The target was a DUF5069 domain-containing protein.

Target sequence: MAILGYASFSDPIGAPTSHAKRSYSMDIRDLRNAPPRSPNDLLGGYVILARTIDKCRADLVGMAGDYHWNCRLATMFFDFKGIAPDMFRARIAEGLTDDEIQAWTNTTGTLRTEDEILAWSYDCRWNAPATTELKAFIERNAREISPNYLYIRSLFELIDIEEGQFTLTAR

Starting binder sequence: MKFKLLRKAKSILLREIREAVSKEGEEIEEELEEMLELPTSEEKRALIKSMKASPEIKELMRAYVELEEIMQ

Every structure and outcome described here came from a model's prediction, and none from an experiment.

The first mutant changed the binder from F to L at position 3 and from I to T at position 12. Predicted affinity fell sharply. In the starting binder, F3 sat in the opening loop against the target's D66 and Y67, while I12, on helix 1, nestled among the target's F137, N141, E144 and I145. The mutant could not be placed reliably on the target, so there were no new contacts to inspect. A smaller, polar threonine probably suited that partly oily patch poorly, though either mutation could have been responsible. The starting design remained the running best.

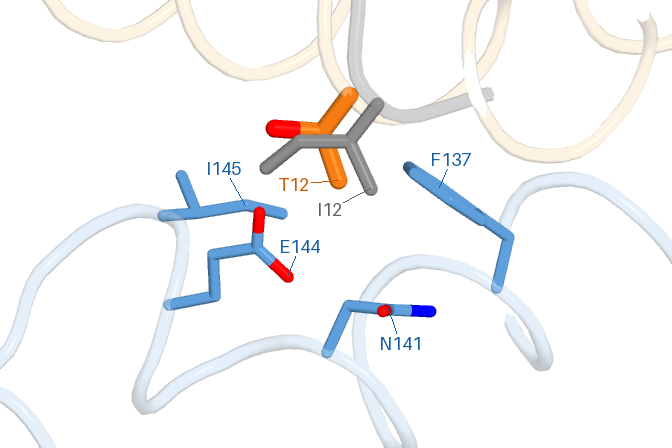
I to T at position 12, with the old side chain in gray, the new one in orange, and the target's F137, N141, E144 and I145 in blue. Here and below, any dashes link polar atoms that lie close in one sampled model; the text counts only contacts that most of the models share.

The second mutant combined K to E at position 23 with I to V at position 70, and it was predicted to bind more tightly. Position 23, on helix 1, made no lasting contact with the target as either residue. On helix 4, I70 had rested on the target's P129 and L155, whereas valine, one carbon smaller, lay against L155 and I159. The gain might have come from a better hydrophobic fit or from the longer-range effect of reversing a charge, and the two were never separated. Both mutations were carried forward in the new running best.

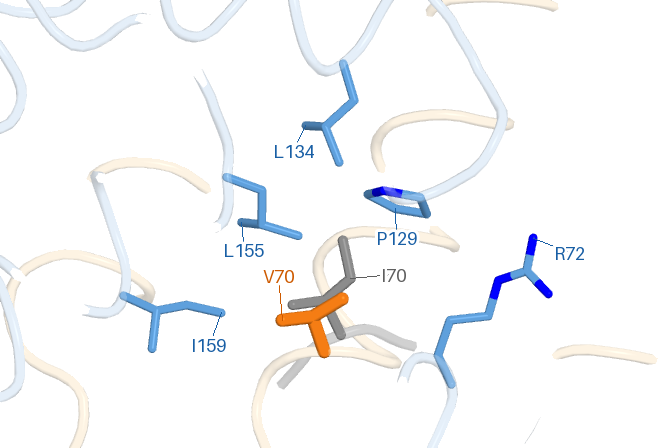
I to V at position 70, with the target's P129, L155 and I159 among the surrounding residues.

Next came L to I at position 5 together with K to L at position 58. The calculation disfavored the pair. Near the start of helix 1, the binder's L5 had reached into a cluster formed by the target's I145, L158, I161 and E162. Isoleucine kept I161 and E162, including a backbone hydrogen bond to the latter, but lost I145 and L158. It branches closer to the backbone than leucine does, which may have limited its reach. Position 58, on helix 4, had no consistent target partner before or after.

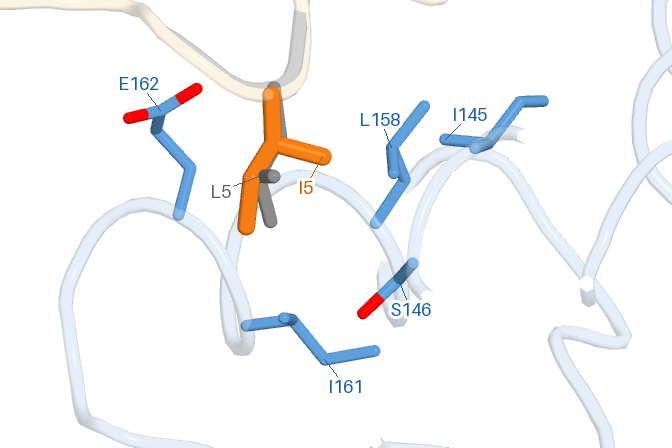
L to I at position 5, shown with the target's I145, L158, I161 and E162.

When L to I at position 5 was paired with E to S at position 59, predicted affinity fell below that of the running best. Isoleucine again let go of the target's I145 and L158, and the binder's K8 also came away from I145. On helix 4, E59 had only grazed the target's E133, while serine settled against it. The thinner packing around I145 offered a likely explanation, although the serine could have contributed.

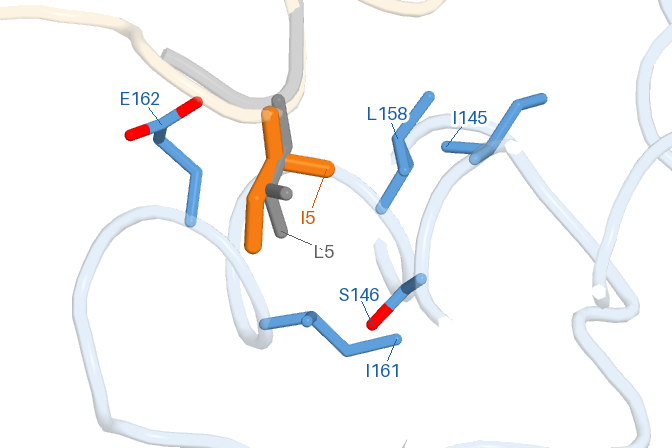
L to I at position 5, near the target's I145, S146, L158, I161 and E162.

The fifth mutant carried F to R at position 3 and L to I at position 5. It was predicted to bind more weakly. The binder's F3 had lain against the target's Y67, one aromatic residue beside another, but the arginine leaned on the target's E162 instead. Isoleucine once more lacked contact with the target's I145 and L158, and the binder's K2 lost its hydrogen bond to the backbone of the target's L31. Bringing a positive residue to an acidic one apparently did not make up for these losses.

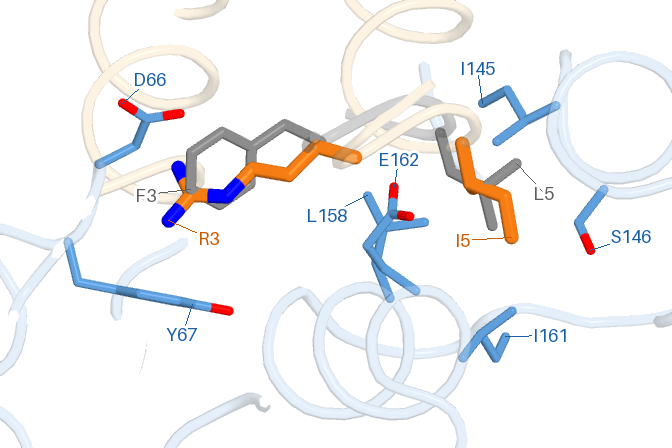
F to R at position 3 and L to I at position 5, with the target's D66, Y67, I145, L158 and E162.

A single mutation followed, K to A at position 2, and the calculation strongly disfavored it. From the binder's opening loop, K2 had hydrogen-bonded to the backbone of the target's L31 and lain along its D66 and Y67. Alanine retained only the contact with D66, and the binder's L5 slipped off the target's L158. Lysine offers a long carbon chain for packing and a tip that donates hydrogen bonds, so a lone methyl group was probably too little to hold this loop in place.

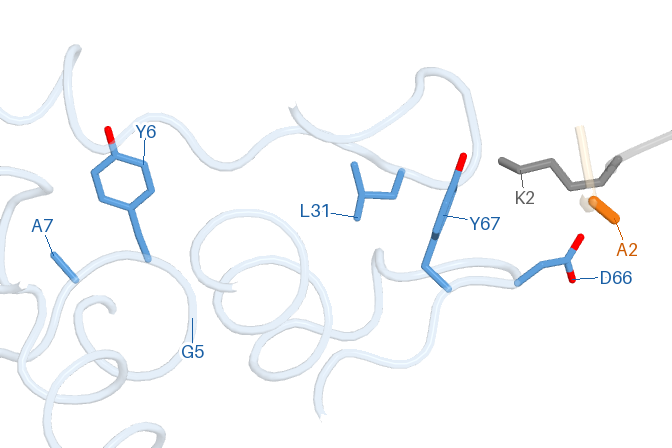
K to A at position 2, with target residues including L31, D66 and Y67.

The seventh mutant joined L to I at position 13 to E to S at position 59. Its predicted affinity fell a long way. Position 13, on helix 1, touched the target's F137 as either leucine or isoleucine, and position 59 only brushed the target's E133 as either glutamate or serine. Elsewhere, the binder's K8 shifted its packing from the target's I145 to E144. These modest differences did not account for so large a loss.

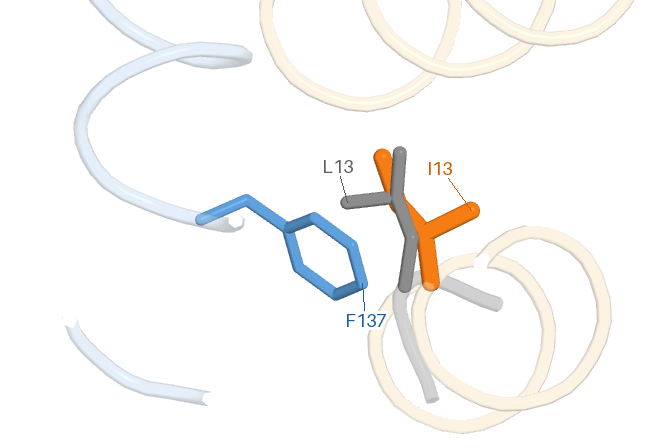
L to I at position 13, beside the target's F137.

Taken alone, F to R at position 3 was predicted to bind more weakly than the running best. Here the arginine preserved the loop's contact with the target's Y67 and added a backbone hydrogen bond to the target's E162. The extra bond was therefore no guarantee of a better design. One reading was that the flat, nonpolar ring of phenylalanine made a better partner for the tyrosine than a flexible, charged side chain did.

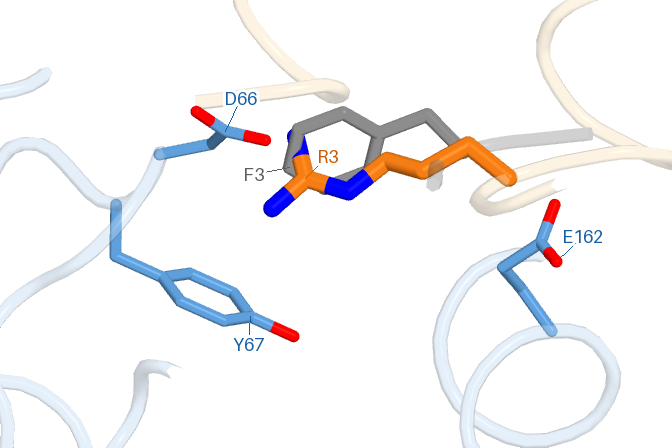
F to R at position 3, shown with the target's D66, Y67 and E162.

The ninth mutant carried only E to S at position 59, and predicted affinity fell. Glutamate had made glancing contact with the target's E133, whereas serine packed against it. Removing a negative charge near another negative charge would ordinarily seem helpful, so the contacts left this result unexplained. Serine is less inclined than glutamate to form a helix, and it may have made the binder's helix 4 less stable.

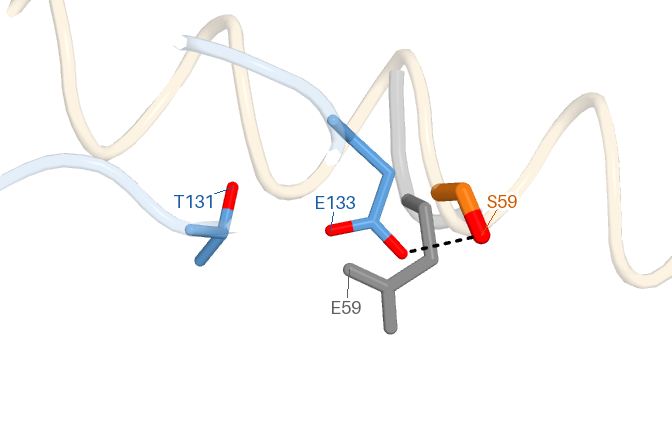
E to S at position 59, near the target's T131 and E133.

Then came L to I at position 13 by itself. This mutant was predicted to bind far more weakly, which showed that the mutation could do great harm without the serine at position 59. Both side chains met the target's F137, but the binder's K8 again lost its contact with the target's I145. Isoleucine's early branch tends to crowd a helical backbone, and it may have disturbed how helix 1 sat on the target. Equal size and similar greasiness did not make the two residues interchangeable.

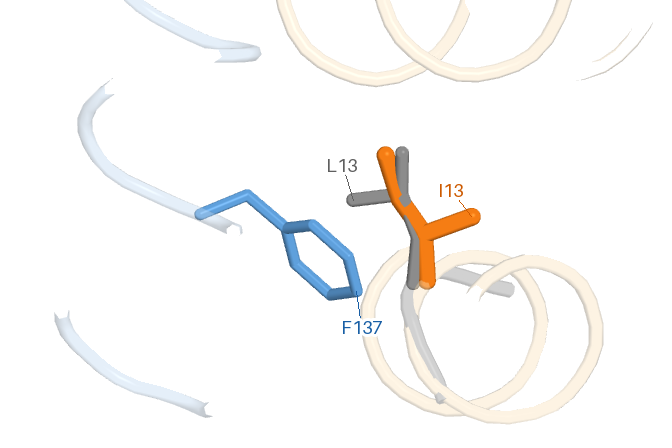
L to I at position 13, with the target's F137 drawn alongside.

The eleventh mutant, E to Q at position 66, was disfavored by the calculation. In the running best, this helix 4 glutamate rested on the target's P129. Glutamine moved along the same target loop to A130 and T131, forming hydrogen bonds to both the backbone and the side chain of T131. Meanwhile, the binder's L5 lost touch with the target's L158. That loss might have outweighed the new bonds. The negative charge might also have mattered, although the salt bridge from E66 to the target's R72 seen in the starting design was absent from the running best.

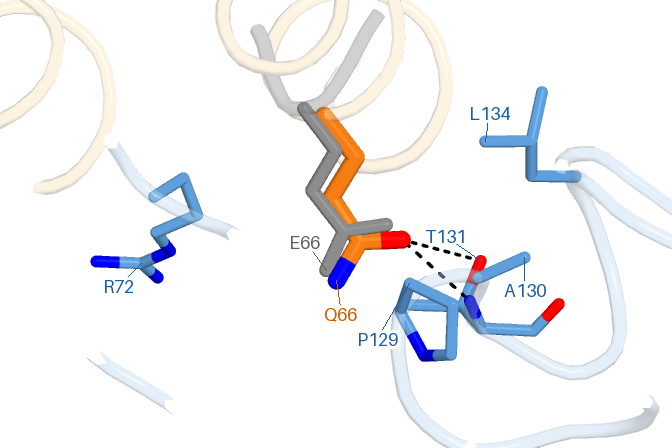
E to Q at position 66, among the target's R72, P129, A130, T131 and L134.

With L to F at position 13 and E to D at position 16, both on helix 1, predicted affinity fell steeply. Phenylalanine kept leucine's contact with the target's F137 and also reached its L134. The binder's E16 had lain against F137, formed a salt bridge with the target's R140 and hydrogen-bonded to its N141. Aspartate lost both polar bonds and merely skimmed F137 and N141. It carried the same charge on a chain one carbon shorter, so insufficient reach was a plausible cause, though the bulkier ring at position 13 could not be cleared of blame.

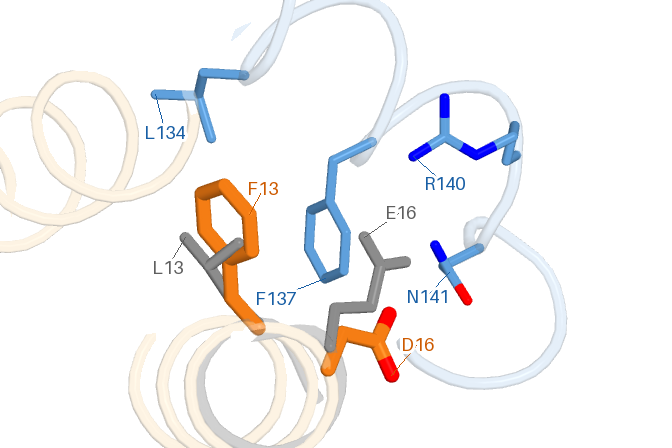
L to F at position 13 and E to D at position 16, with the target's L134, F137, R140 and N141.

The thirteenth mutant changed A to M at position 63 and was heavily disfavored by the calculation. On helix 4, the small alanine had fitted against the target's E133 and L134. Methionine kept both and extended to the target's F137, which the binder's helix 1 already contacted. That helix then lost hydrogen bonds, from K8 to the backbone of the target's E144 and from E16 to the target's N141. The longer side chain seemed to have gained its contact by crowding the neighboring part of the interface.

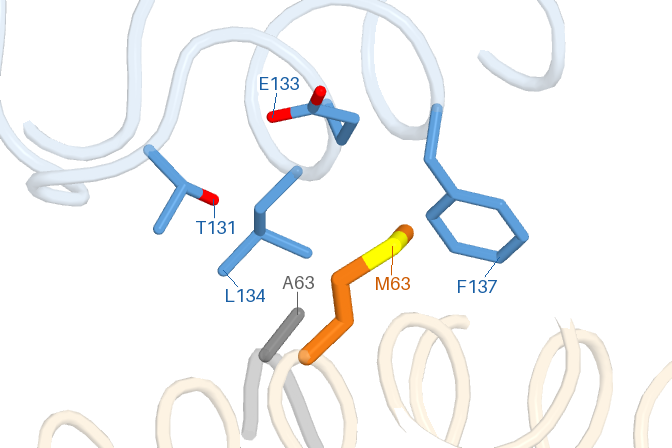
A to M at position 63, shown with the target's T131, E133, L134 and F137.

The next mutant changed M to L at position 71, and predicted affinity rose. Neither side chain, near the end of helix 4, made sustained contact with the target, and the only difference elsewhere was that the binder's V70 no longer touched the target's I159. The contacts thus gave no reason for the gain. Leucine might have steadied the end of the helix or its packing within the binder. This mutant became the running best, keeping the earlier mutations at positions 23 and 70.

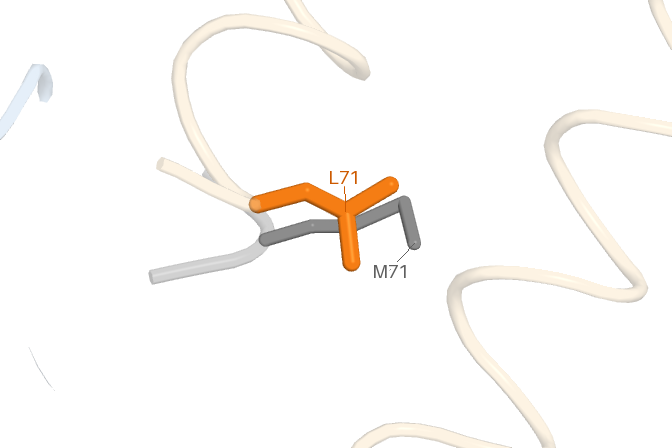
M to L at position 71, with no target residue near enough to be drawn.

On that background, F to R at position 3 was combined with K to R at position 4. The result was predicted to bind much more weakly. The binder's F3 had packed against the target's D66 and Y67. Its replacement stayed on Y67 and made hydrogen bonds with the backbone of D66 and with the target's E162, while the binder's K2 lost its packing against D66. Position 4, at the start of helix 1, bonded to E162 through its backbone either way. Losing the aromatic ring probably hurt again, but with a different running best, the larger fall could not be assigned to position 4.

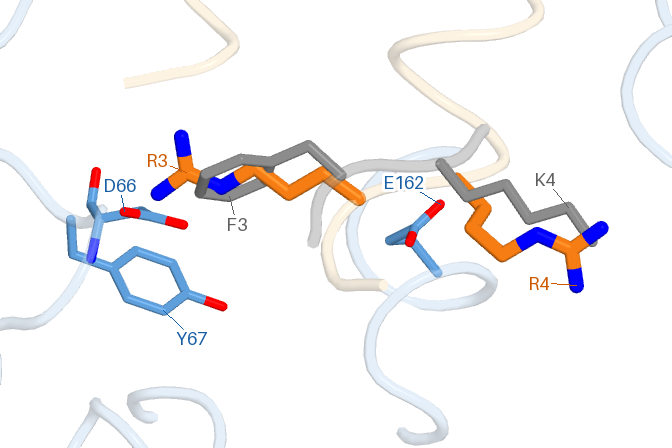
F to R at position 3 and K to R at position 4, near the target's D66, Y67 and E162.

The sixteenth mutant carried L to I at position 5 as its only new mutation, and predicted affinity fell by a wide margin. As before, isoleucine held on to the target's I161 and E162 but gave up I145 and L158. The binder's K8 also lost I145, and new packing by the binder's F3 and L6 against E162 did not compensate. With the mutation now isolated, there was good reason to infer that this hydrophobic cluster preferred the shape of leucine.

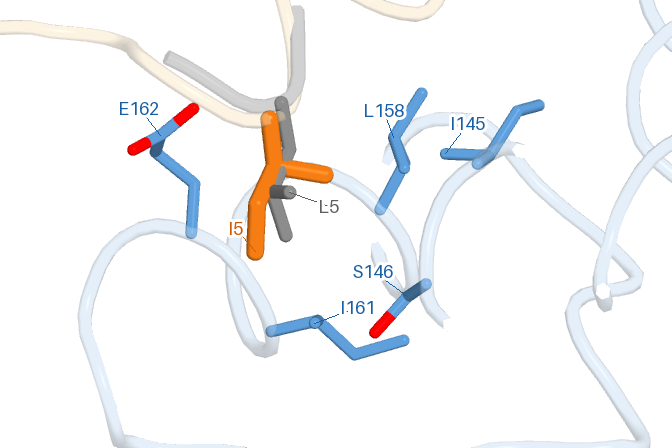
L to I at position 5, with the target's I145, L158, I161 and E162 around it.

Another mutant paired K to R at position 4 with L to I at position 5. The calculation strongly disfavored it. Arginine preserved the hydrogen bond from position 4 to the target's E162, as one would expect of a bond made by the binder's backbone. Isoleucine again lost the target's I145 and L158, and the binder's K8 again left I145. The pattern resembled that of isoleucine alone, with no sign of rescue by the arginine.

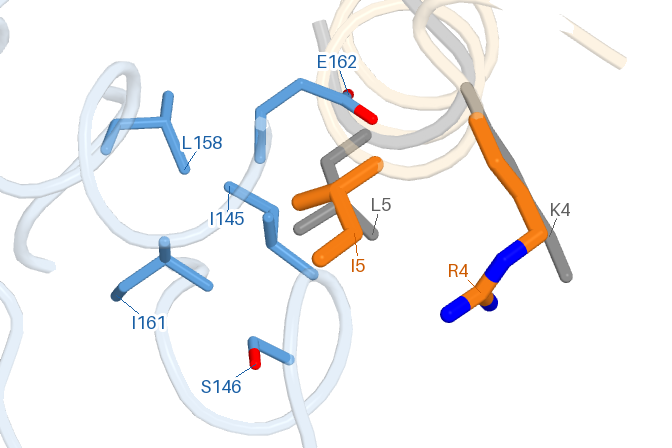
K to R at position 4 and L to I at position 5, shown with the target's I145, L158, I161 and E162.

The best design overall therefore carried K to E at position 23, I to V at position 70 and M to L at position 71. It was predicted to bind far more tightly than the starting design, and its interface was modelled with confidence.

Final binder sequence: MKFKLLRKAKSILLREIREAVSEEGEEIEEELEEMLELPTSEEKRALIKSMKASPEIKELMRAYVELEEVLQ

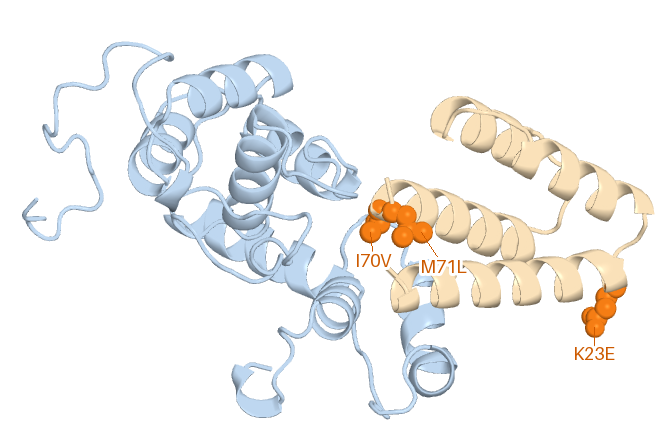
The whole final complex, with the target in pale blue, the binder in pale orange, and the side chains that differ from the start as orange spheres.

Taken together, the predictions favored a binder whose helix 1 offered closely fitted hydrophobic side chains: leucine at position 5 for the target's I145, L158 and I161, isoleucine at position 12 for its F137 and I145, and leucine at position 13 for F137. Long polar residues bordered them, with the binder's E16 reaching the target's R140 and N141, and its K8 and R15, neither ever mutated, engaging the target's E144. The backbone of binder positions 4 to 6 bonded to the target's E162. In the opening loop, the calculation preferred lysine at position 2 and phenylalanine at position 3, beside the target's D66 and Y67.

On helix 4, the favored design kept a small alanine at position 63, glutamates at positions 59 and 66, and a salt bridge from E69 to the target's R72. It placed valine at position 70 against the target's L155, with glutamate at position 23 and leucine at position 71 out of direct contact. The predictions argued against isoleucine at positions 5 and 13, arginine at position 3, serine at position 59, glutamine at position 66, added bulk at position 63, and shortening the side chain at position 2 or, less certainly, position 16.